# Mutating a minibinder against arsenate reductase

The target is arsenate reductase (thioredoxin) from Enterococcus.

Target sequence: MKKIYFLCTGNSCRSQIAEGYARKYLSTSKFEIRSAGIETHGLNPRAVKIMAEDGIDISKQTSDLIDRDYFAQADLIITLCGDAKDKCPAVPNNHEHLHWDLKDPAQAVGSEEEILAEFRKVREVIKTKVSDLNQYAPSL

Starting binder sequence: SNFFSDYLDDPELEYPILIAGILAILYEDEEEAIRATREYLEEQAKKNPKARKVYEEYVRRYG

Co-folded model of the target and the binder:
């Protein structure tokens, strides 16, 4: 079974959305999917809302700190955060690593509708990237 | 709370803070984790004045 670890800073939005799509689109008999952060900010209600709009219930997912043992065993580490200035990869221990450059939609400002639009933009990017993982990871 | 909690709101720091946070917990040996984290932050400080503030505070607290 191949282990994938989706990481962002708070494990509230981007990595939760990625976990939701990965559990839907990847075979759970072949892949183990977890997400975590360097802090826990709780599952964001707006992430739950916009995922439900696409027919995916993430409301029972949890916001967790990085587990060192799972990190060490992971076959693929995927970081989801903004990377406006530094493109140098820095995930330690030579893990296979993908970086998905995505701004935190929880930091968006404006009306509720404008904020949800940012969540939906990020959701669509993550949906596409997760859907492509079968091409990326079939030999893992 | 985590040392890095004070820096999570700045989008120019998000990637370096994520990597530093991973390094800080990656090693069972605390001294190795501190050294790896400090070295990473030092490299980021050369590129980004905001990362320099993080580096200086990290060194002040952990050596």
């Amino acid at each position: 079974m191949k282990k994938i670890y989706f990481l962002c800073t708070g494990n509230s939005c981007r990595s939760q959305i990625a976990e939701g799509y990965a559990r839907k689109y990847l075979s759970t008999s072949k892949f183990e999917i977890r997400s975590a952060g360097i802090e826990t900010h709780g599952l964001n209600p707006r992430a739950v809302k916009i995922m439900a709009e696409d027919g995916i219930d993430i409301s029972k997912q949890t916001s967790d700190l990085i587990d060192r043992d799972y990190f060490a065993q992971a076959d693929l580490i995927i970081t989801l955060c903004g990377d406006a200035k530094d493109k140098c990869p820095a995930v330690p221990n030579n893990h296979e690593h993908l970086h998905w450059d995505l701004k935190d939609p929880a930091q968006a400002v404006g009306s509720e509708e404008e904020i949800l639009a940012e969540f939906r933009k990020v959701r669509e990017v993550i949906k596409t990237k997760v859907s492509d993982l079968n091409q990326y990871a079939p030999s893992l | 709370s985590n040392f890095f909690s004070d820096y999570l709101d700045d989008p120019e720091l998000e990637y370096p803070i994520l990597i530093a946070g991973i390094l800080a917990i990656l090693y069972e040996d605390e001294e190795e984790a501190i050294r790896a984290t400090r070295e990473y932050l030092e490299e980021q400080a050369k590129k980004n004045p905001k990362a320099r503030k993080v580096y200086e505070e990290y060194v002040r607290r952990y050596g």

All structures and outcomes here are computed rather than measured, with each effect judged at the interface of a predicted complex.

## Tyr15Phe/Leu26Tyr

With Tyr15Phe/Leu26Tyr, predicted affinity decreases sharply from the starting design, which serves as the reference until a variant improves on it. Binder Tyr15 rests against target Cys81 and His99, and binder Leu26 against target Phe71 and Pro92. The mutations remove a hydroxyl from one site and bring a bulky ring to the other. The variant cannot be placed reliably, and neither change can be blamed alone.

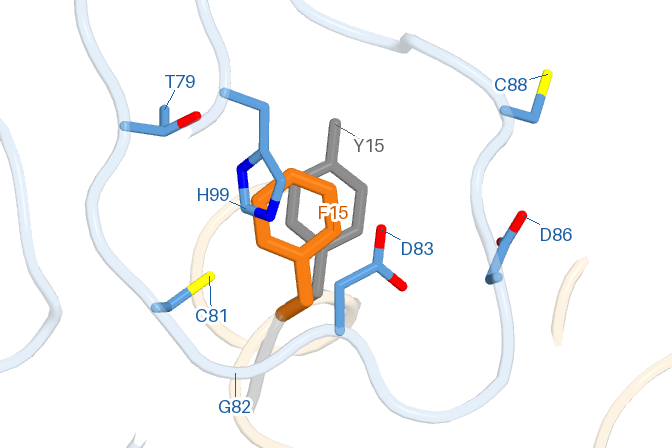
Tyr15Phe, overlaid on the reference pose near target Cys81 and His99, with the old side chain gray, the new one orange and target residues blue. Only one of the repeated predictions is pictured each time, with dashes for its possible hydrogen bonds; a bond that most other predictions lack is treated as absent in the text.

## Glu14Asp/Leu26Val/Glu42Lys

The Glu14Asp/Leu26Val/Glu42Lys variant is much less likely to bind, by the model. It shortens binder Glu14, which forms a salt bridge with target Arg14, and trims the binder's hydrophobic Leu26. It also reverses the charge of binder Glu42, a second-helix residue with no steady target contact. Its binding geometry is uncertain, so the contacts cannot explain the loss.

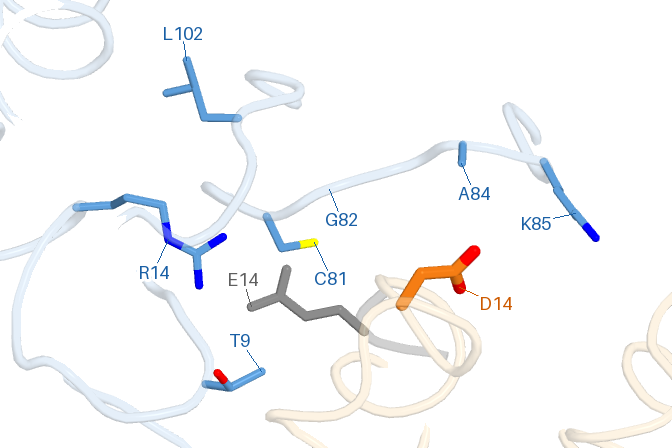
Glu14Asp, overlaid on the reference pose near target Thr9, Arg14 and Gly82.

## Ser5Thr/Leu23Met/Gln44Tyr

Ser5Thr/Leu23Met/Gln44Tyr leaves predicted affinity about the same and is not kept. Binder Thr5 preserves serine's hydrogen bond to target Glu39, and binder Met23 still meets target Pro92. Binder Tyr44 lies against target Cys88, whereas glutamine only grazed target Asp86. Contacts with target Ala90 disappear, as does the salt bridge from binder Lys47 to target Asp86, so gains and losses may cancel.

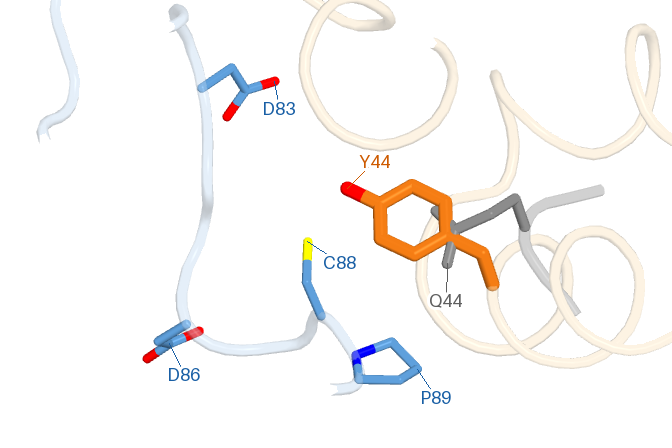
Gln44Tyr beside target Asp86, Cys88 and Pro89.

## Leu8Ile/Asp9Gly/Glu14Asp

Predicted affinity increases with Leu8Ile/Asp9Gly/Glu14Asp, which becomes the reference. In the binder's opening loop, Ile8 retains contact with target Thr9 and Glu39 and adds Ile38, while losing a backbone hydrogen bond to target Gln107. Binder Gly9, like the aspartate before it, only brushes that glutamine.

On the binder's first helix, Asp14 keeps the salt bridge to target Arg14 and the hydrogen bond to the backbone of target Gly82. It gives up target Thr9 but no longer sits close to the negative charge of target Asp104. Reduced repulsion and a better loop fit are both plausible, though neither is isolated. Glu14Asp also appeared in an earlier losing variant, a reminder that a combination's outcome need not apply to each member.

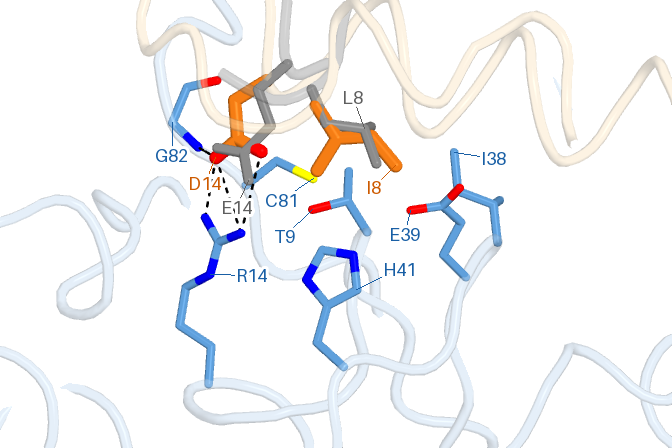
Glu14Asp and Leu8Ile among target Thr9, Arg14, Ile38 and Gly82.

## Ile25Met

Ile25Met makes no appreciable difference to predicted affinity, so isoleucine stays. Binder Ile25 touches target Ile66 and makes a backbone hydrogen bond to target Arg68. Methionine loses that bond but spreads across target Ile38, Leu65 and Ile66. This patch seems to accept either hydrophobic side chain, and touching more residues brings no evident benefit.

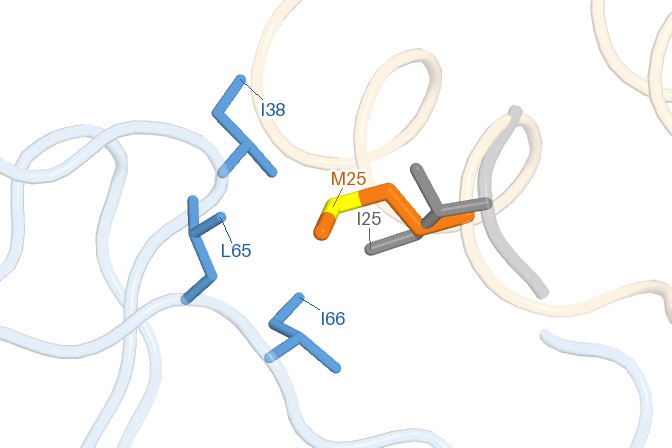
Ile25Met beside target Ile38, Leu65 and Ile66.

## Ile8Arg/Ile17Thr

Ile8Arg/Ile17Thr causes a large decrease in predicted affinity. Binder Arg8 forms a salt bridge with target Glu39 and a hydrogen bond with target His41, but abandons isoleucine's packing against target Thr9 and Ile38. Binder position 17 skims target Ile38 before and after. Polar groups must shed water to pair up, so the new bonds may not repay the lost packing, although threonine could also weaken the binder's helix.

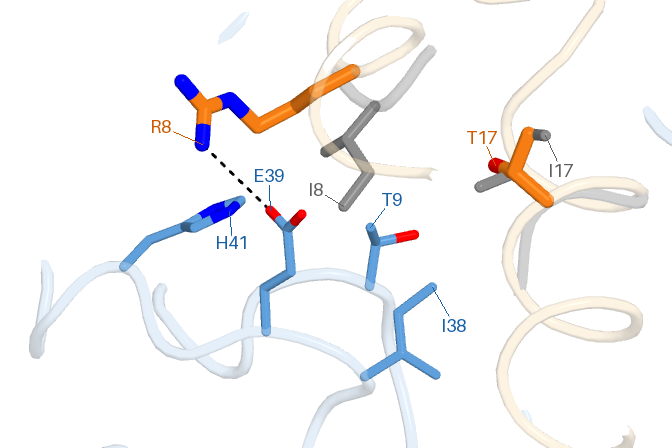
Ile8Arg and Ile17Thr with target Thr9, Ile38, Glu39 and His41.

## Ile22Arg/Leu23Gly

By the model, Ile22Arg/Leu23Gly makes the design far less likely to bind. In the reference, binder Ile22 nestles against target Ile66 and Phe71, while binder Leu23 lightly touches target Ala90 and Pro92. No dependable arrangement emerges for the variant. A charge on a hydrophobic patch could be responsible, as could a flexible glycine within the helix.

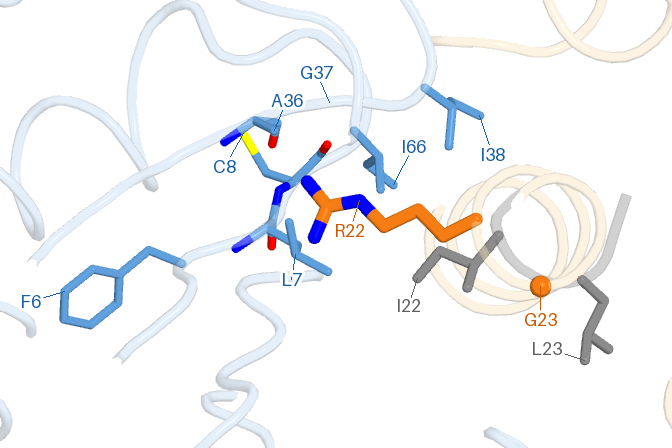
Ile22Arg and Leu23Gly, overlaid on the reference pose near target Leu7, Ile38 and Ile66.

## Ile8Met/Gly9Ser/Gly21Leu

Predicted affinity decreases steeply for Ile8Met/Gly9Ser/Gly21Leu, and the model cannot settle on a complex. The binder's loop loses both the branched Ile8, seated against target Thr9, Ile38 and Glu39, and the flexible Gly9. Binder Gly21 lies just within reach of target Ile38, where leucine may not fit. These possible causes cannot be separated.

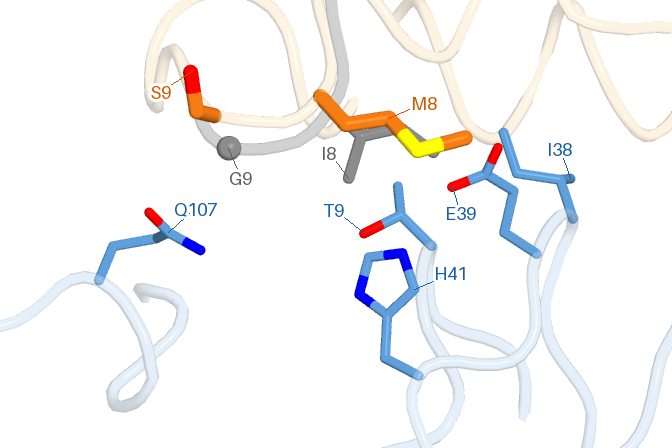
Ile8Met and Gly9Ser, overlaid on the reference pose near target Ile38, Glu39 and Gln107.

## Tyr15Glu

Tyr15Glu increases predicted affinity and is carried into the new reference. On the binder's first helix, Tyr15 lay against target Cys81, Ala84 and His99. Glutamate keeps those neighbours and adds hydrogen bonds to target His99 and the backbone of target Lys85 and Asp86, although a backbone bond to target Gly82 is lost.

Because this mutation stands alone, it earns the credit. Backbone NH groups are good partners for a carboxylate, which probably explains why an acid suits a target loop that carries acids of its own.

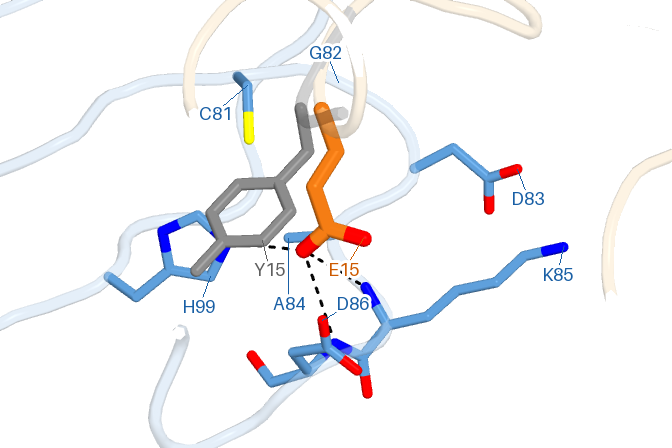
Tyr15Glu among target Cys81, Ala84, Lys85, Asp86 and His99.

## Ile17Trp

With Ile17Trp, the design is much less likely to bind, according to the model. Binder Ile17 makes only glancing contact with target Thr9 and Ile38, yet the tryptophan variant has no trustworthy placement. Light contact need not mean spare room: the large ring may crowd the target or disturb the binder's own fold.

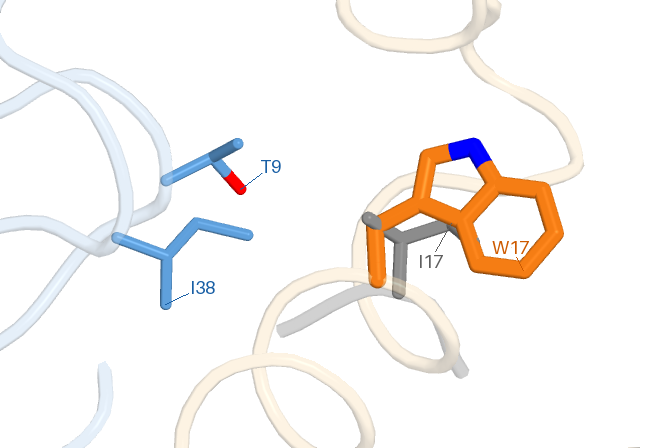
Ile17Trp beside target Thr9 and Ile38.

## Ile8Asn

Ile8Asn decreases predicted affinity. Binder Asn8 hydrogen-bonds to target Glu39 but loses isoleucine's packing against target Thr9, Ile38 and Glu39, and binder Leu18 also parts from target Thr9. This single mutation supports what the arginine variant suggested, that a fitted nonpolar side chain is worth more here than an added polar bond.

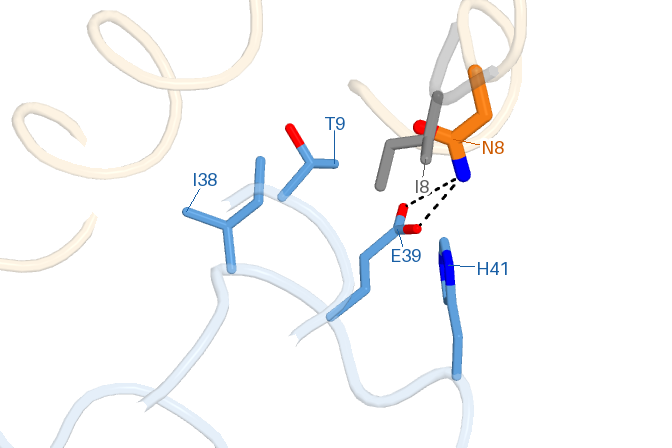
Ile8Asn with target Thr9, Ile38, Glu39 and His41.

## Asp14Leu/Glu15His/Gly21Ile

For Asp14Leu/Glu15His/Gly21Ile, predicted affinity decreases greatly, and the binder's position is unresolved. Leucine cannot reproduce the salt bridge from binder Asp14 to target Arg14, and histidine is probably a poor substitute for binder Glu15 against the backbone of target Lys85 and Asp86. New bulk at binder position 21, near target Ile38, may contribute too.

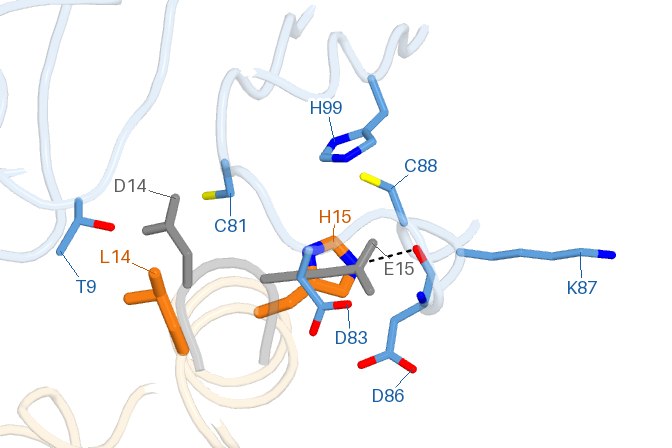
Glu15His and Asp14Leu near target Thr9, Cys81, Asp86 and His99.

## Leu23Ile/Leu26Val

The Leu23Ile/Leu26Val variant is more likely to bind, by the model, and takes over as the reference. Binder Val26 retains leucine's contacts with target Phe71 and Pro92, while binder Ile23 eases away from target Pro92. Nearby, binder Ile22 gains target Ile66 and binder Ile25 gains target Ile38, though binder Ile19 loses target Val91. The more compact side chains may let the helix seat better, but the credit belongs to the pair.

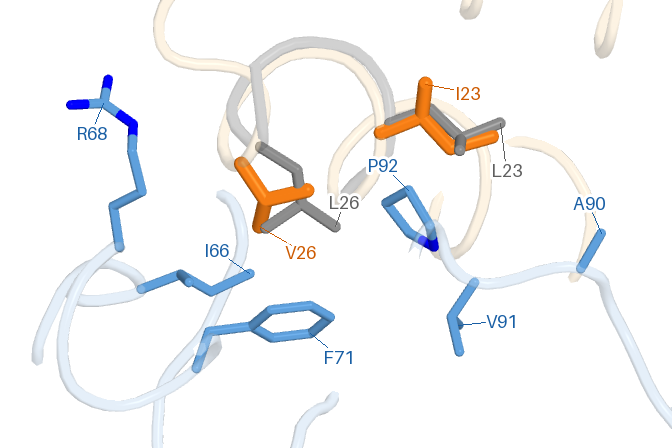
Leu26Val and Leu23Ile near target Phe71, Ala90 and Pro92.

## Asp14Glu/Leu18Pro

Asp14Glu/Leu18Pro sharply decreases predicted affinity, leaving no reliable complex to inspect. Binder Leu18 normally sits against target Cys8, Thr9 and Thr79. Proline removes that side chain and lacks the backbone NH a helix needs. It is the likelier culprit, since glutamate at binder position 14 reached target Arg14 in the starting design.

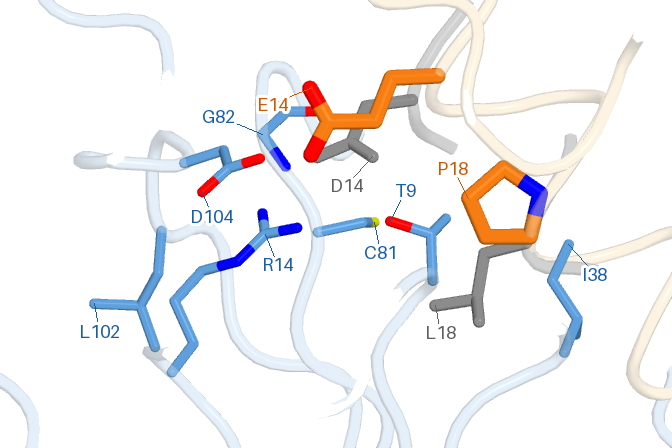
Leu18Pro and Asp14Glu, overlaid on the reference pose near target Thr9, Arg14 and Cys81.

## Asn2Ile/Ile8Thr/Gly21Phe

The model finds Asn2Ile/Ile8Thr/Gly21Phe far less likely to bind and cannot position it with confidence. Isoleucine lacks the amide with which binder Asn2 bonds to the backbone of target Ile38. Binder Thr8 offers less nonpolar surface to that same residue, and binder Phe21 could collide with it. Any of these might matter.

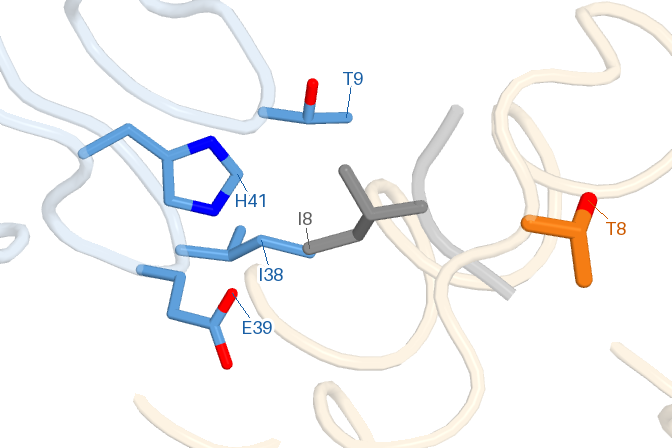
Ile8Thr, overlaid on the reference pose near target Thr9, Ile38, Glu39 and His41.

## Asn2Ser/Asp14Arg/Gly21Lys

After Asn2Ser/Asp14Arg/Gly21Lys, predicted affinity decreases by a wide margin. Binder Arg14 would face the target's own Arg14, replacing a salt bridge with like charges. Binder Ser2 may fall short of the backbone of target Ile38, and binder Lys21 adds bulk and charge nearby. With the complex poorly defined, these remain inferences.

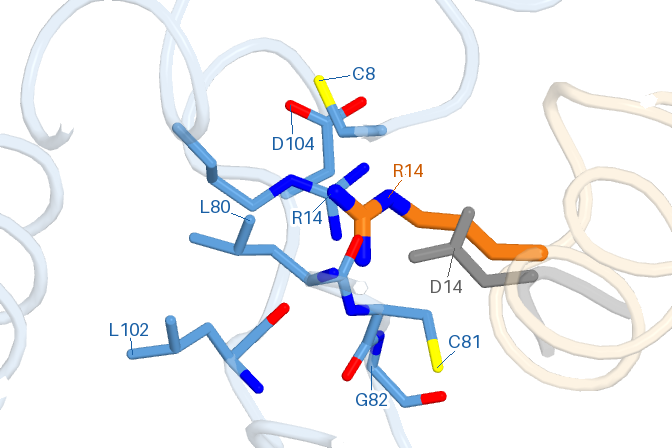
Asp14Arg, overlaid on the reference pose near target Arg14, Gly82 and Asp104.

## The final design

The best design is the Leu23Ile/Leu26Val variant, which altogether carries Leu8Ile/Asp9Gly/Glu14Asp/Tyr15Glu/Leu23Ile/Leu26Val. Its predicted affinity is far higher than the starting design's, and its interface is modelled with confidence.

Final binder sequence: SNFFSDYIGDPELDEPILIAGIIAIVYEDEEEAIRATREYLEEQAKKNPKARKVYEEYVRRYG

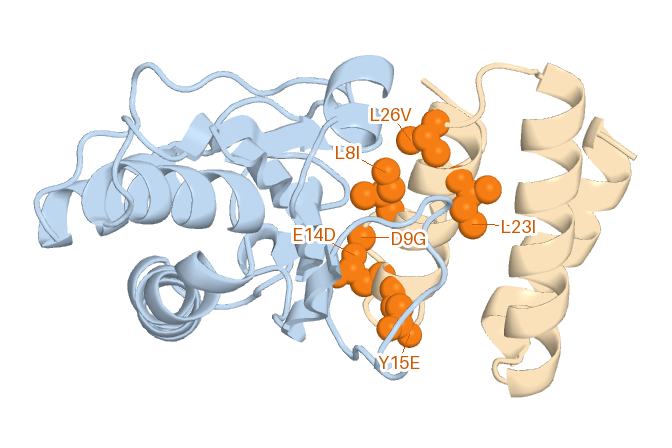
The final complex, with the target pale blue, the binder pale orange and side chains that differ from the start as orange spheres.

## What this target wants from a binder

The predictions favor a helix with two acidic residues followed by a hydrophobic face. Binder Asp14 pairs with target Arg14 and the Gly82 backbone, while binder Glu15 engages target His99 and the backbone of Lys85 and Asp86. Of the retained mutations, only Tyr15Glu shows its benefit in isolation.

Further along, aliphatic side chains are favored. Binder Leu18 covers target Cys8, Thr9 and Thr79, and binder Ile22, Ile25 and Val26 share the patch formed by target Leu7, Ile38, Ile66, Phe71 and Pro92. In the binder's loop, position 8 does best with a branched hydrophobic residue against target Thr9 and Ile38, while binder Asn2 and Ser5 supply hydrogen bonds to the target's Ile38 backbone and Glu39.

The predictions argue against trading packing for polar bonds at binder position 8, and against tryptophan at 17. They also disfavor losing the acid at 14, placing proline or glycine at 18 or 23 respectively, charging position 22 and enlarging Gly21, though each of these comes only from variants with several mutations.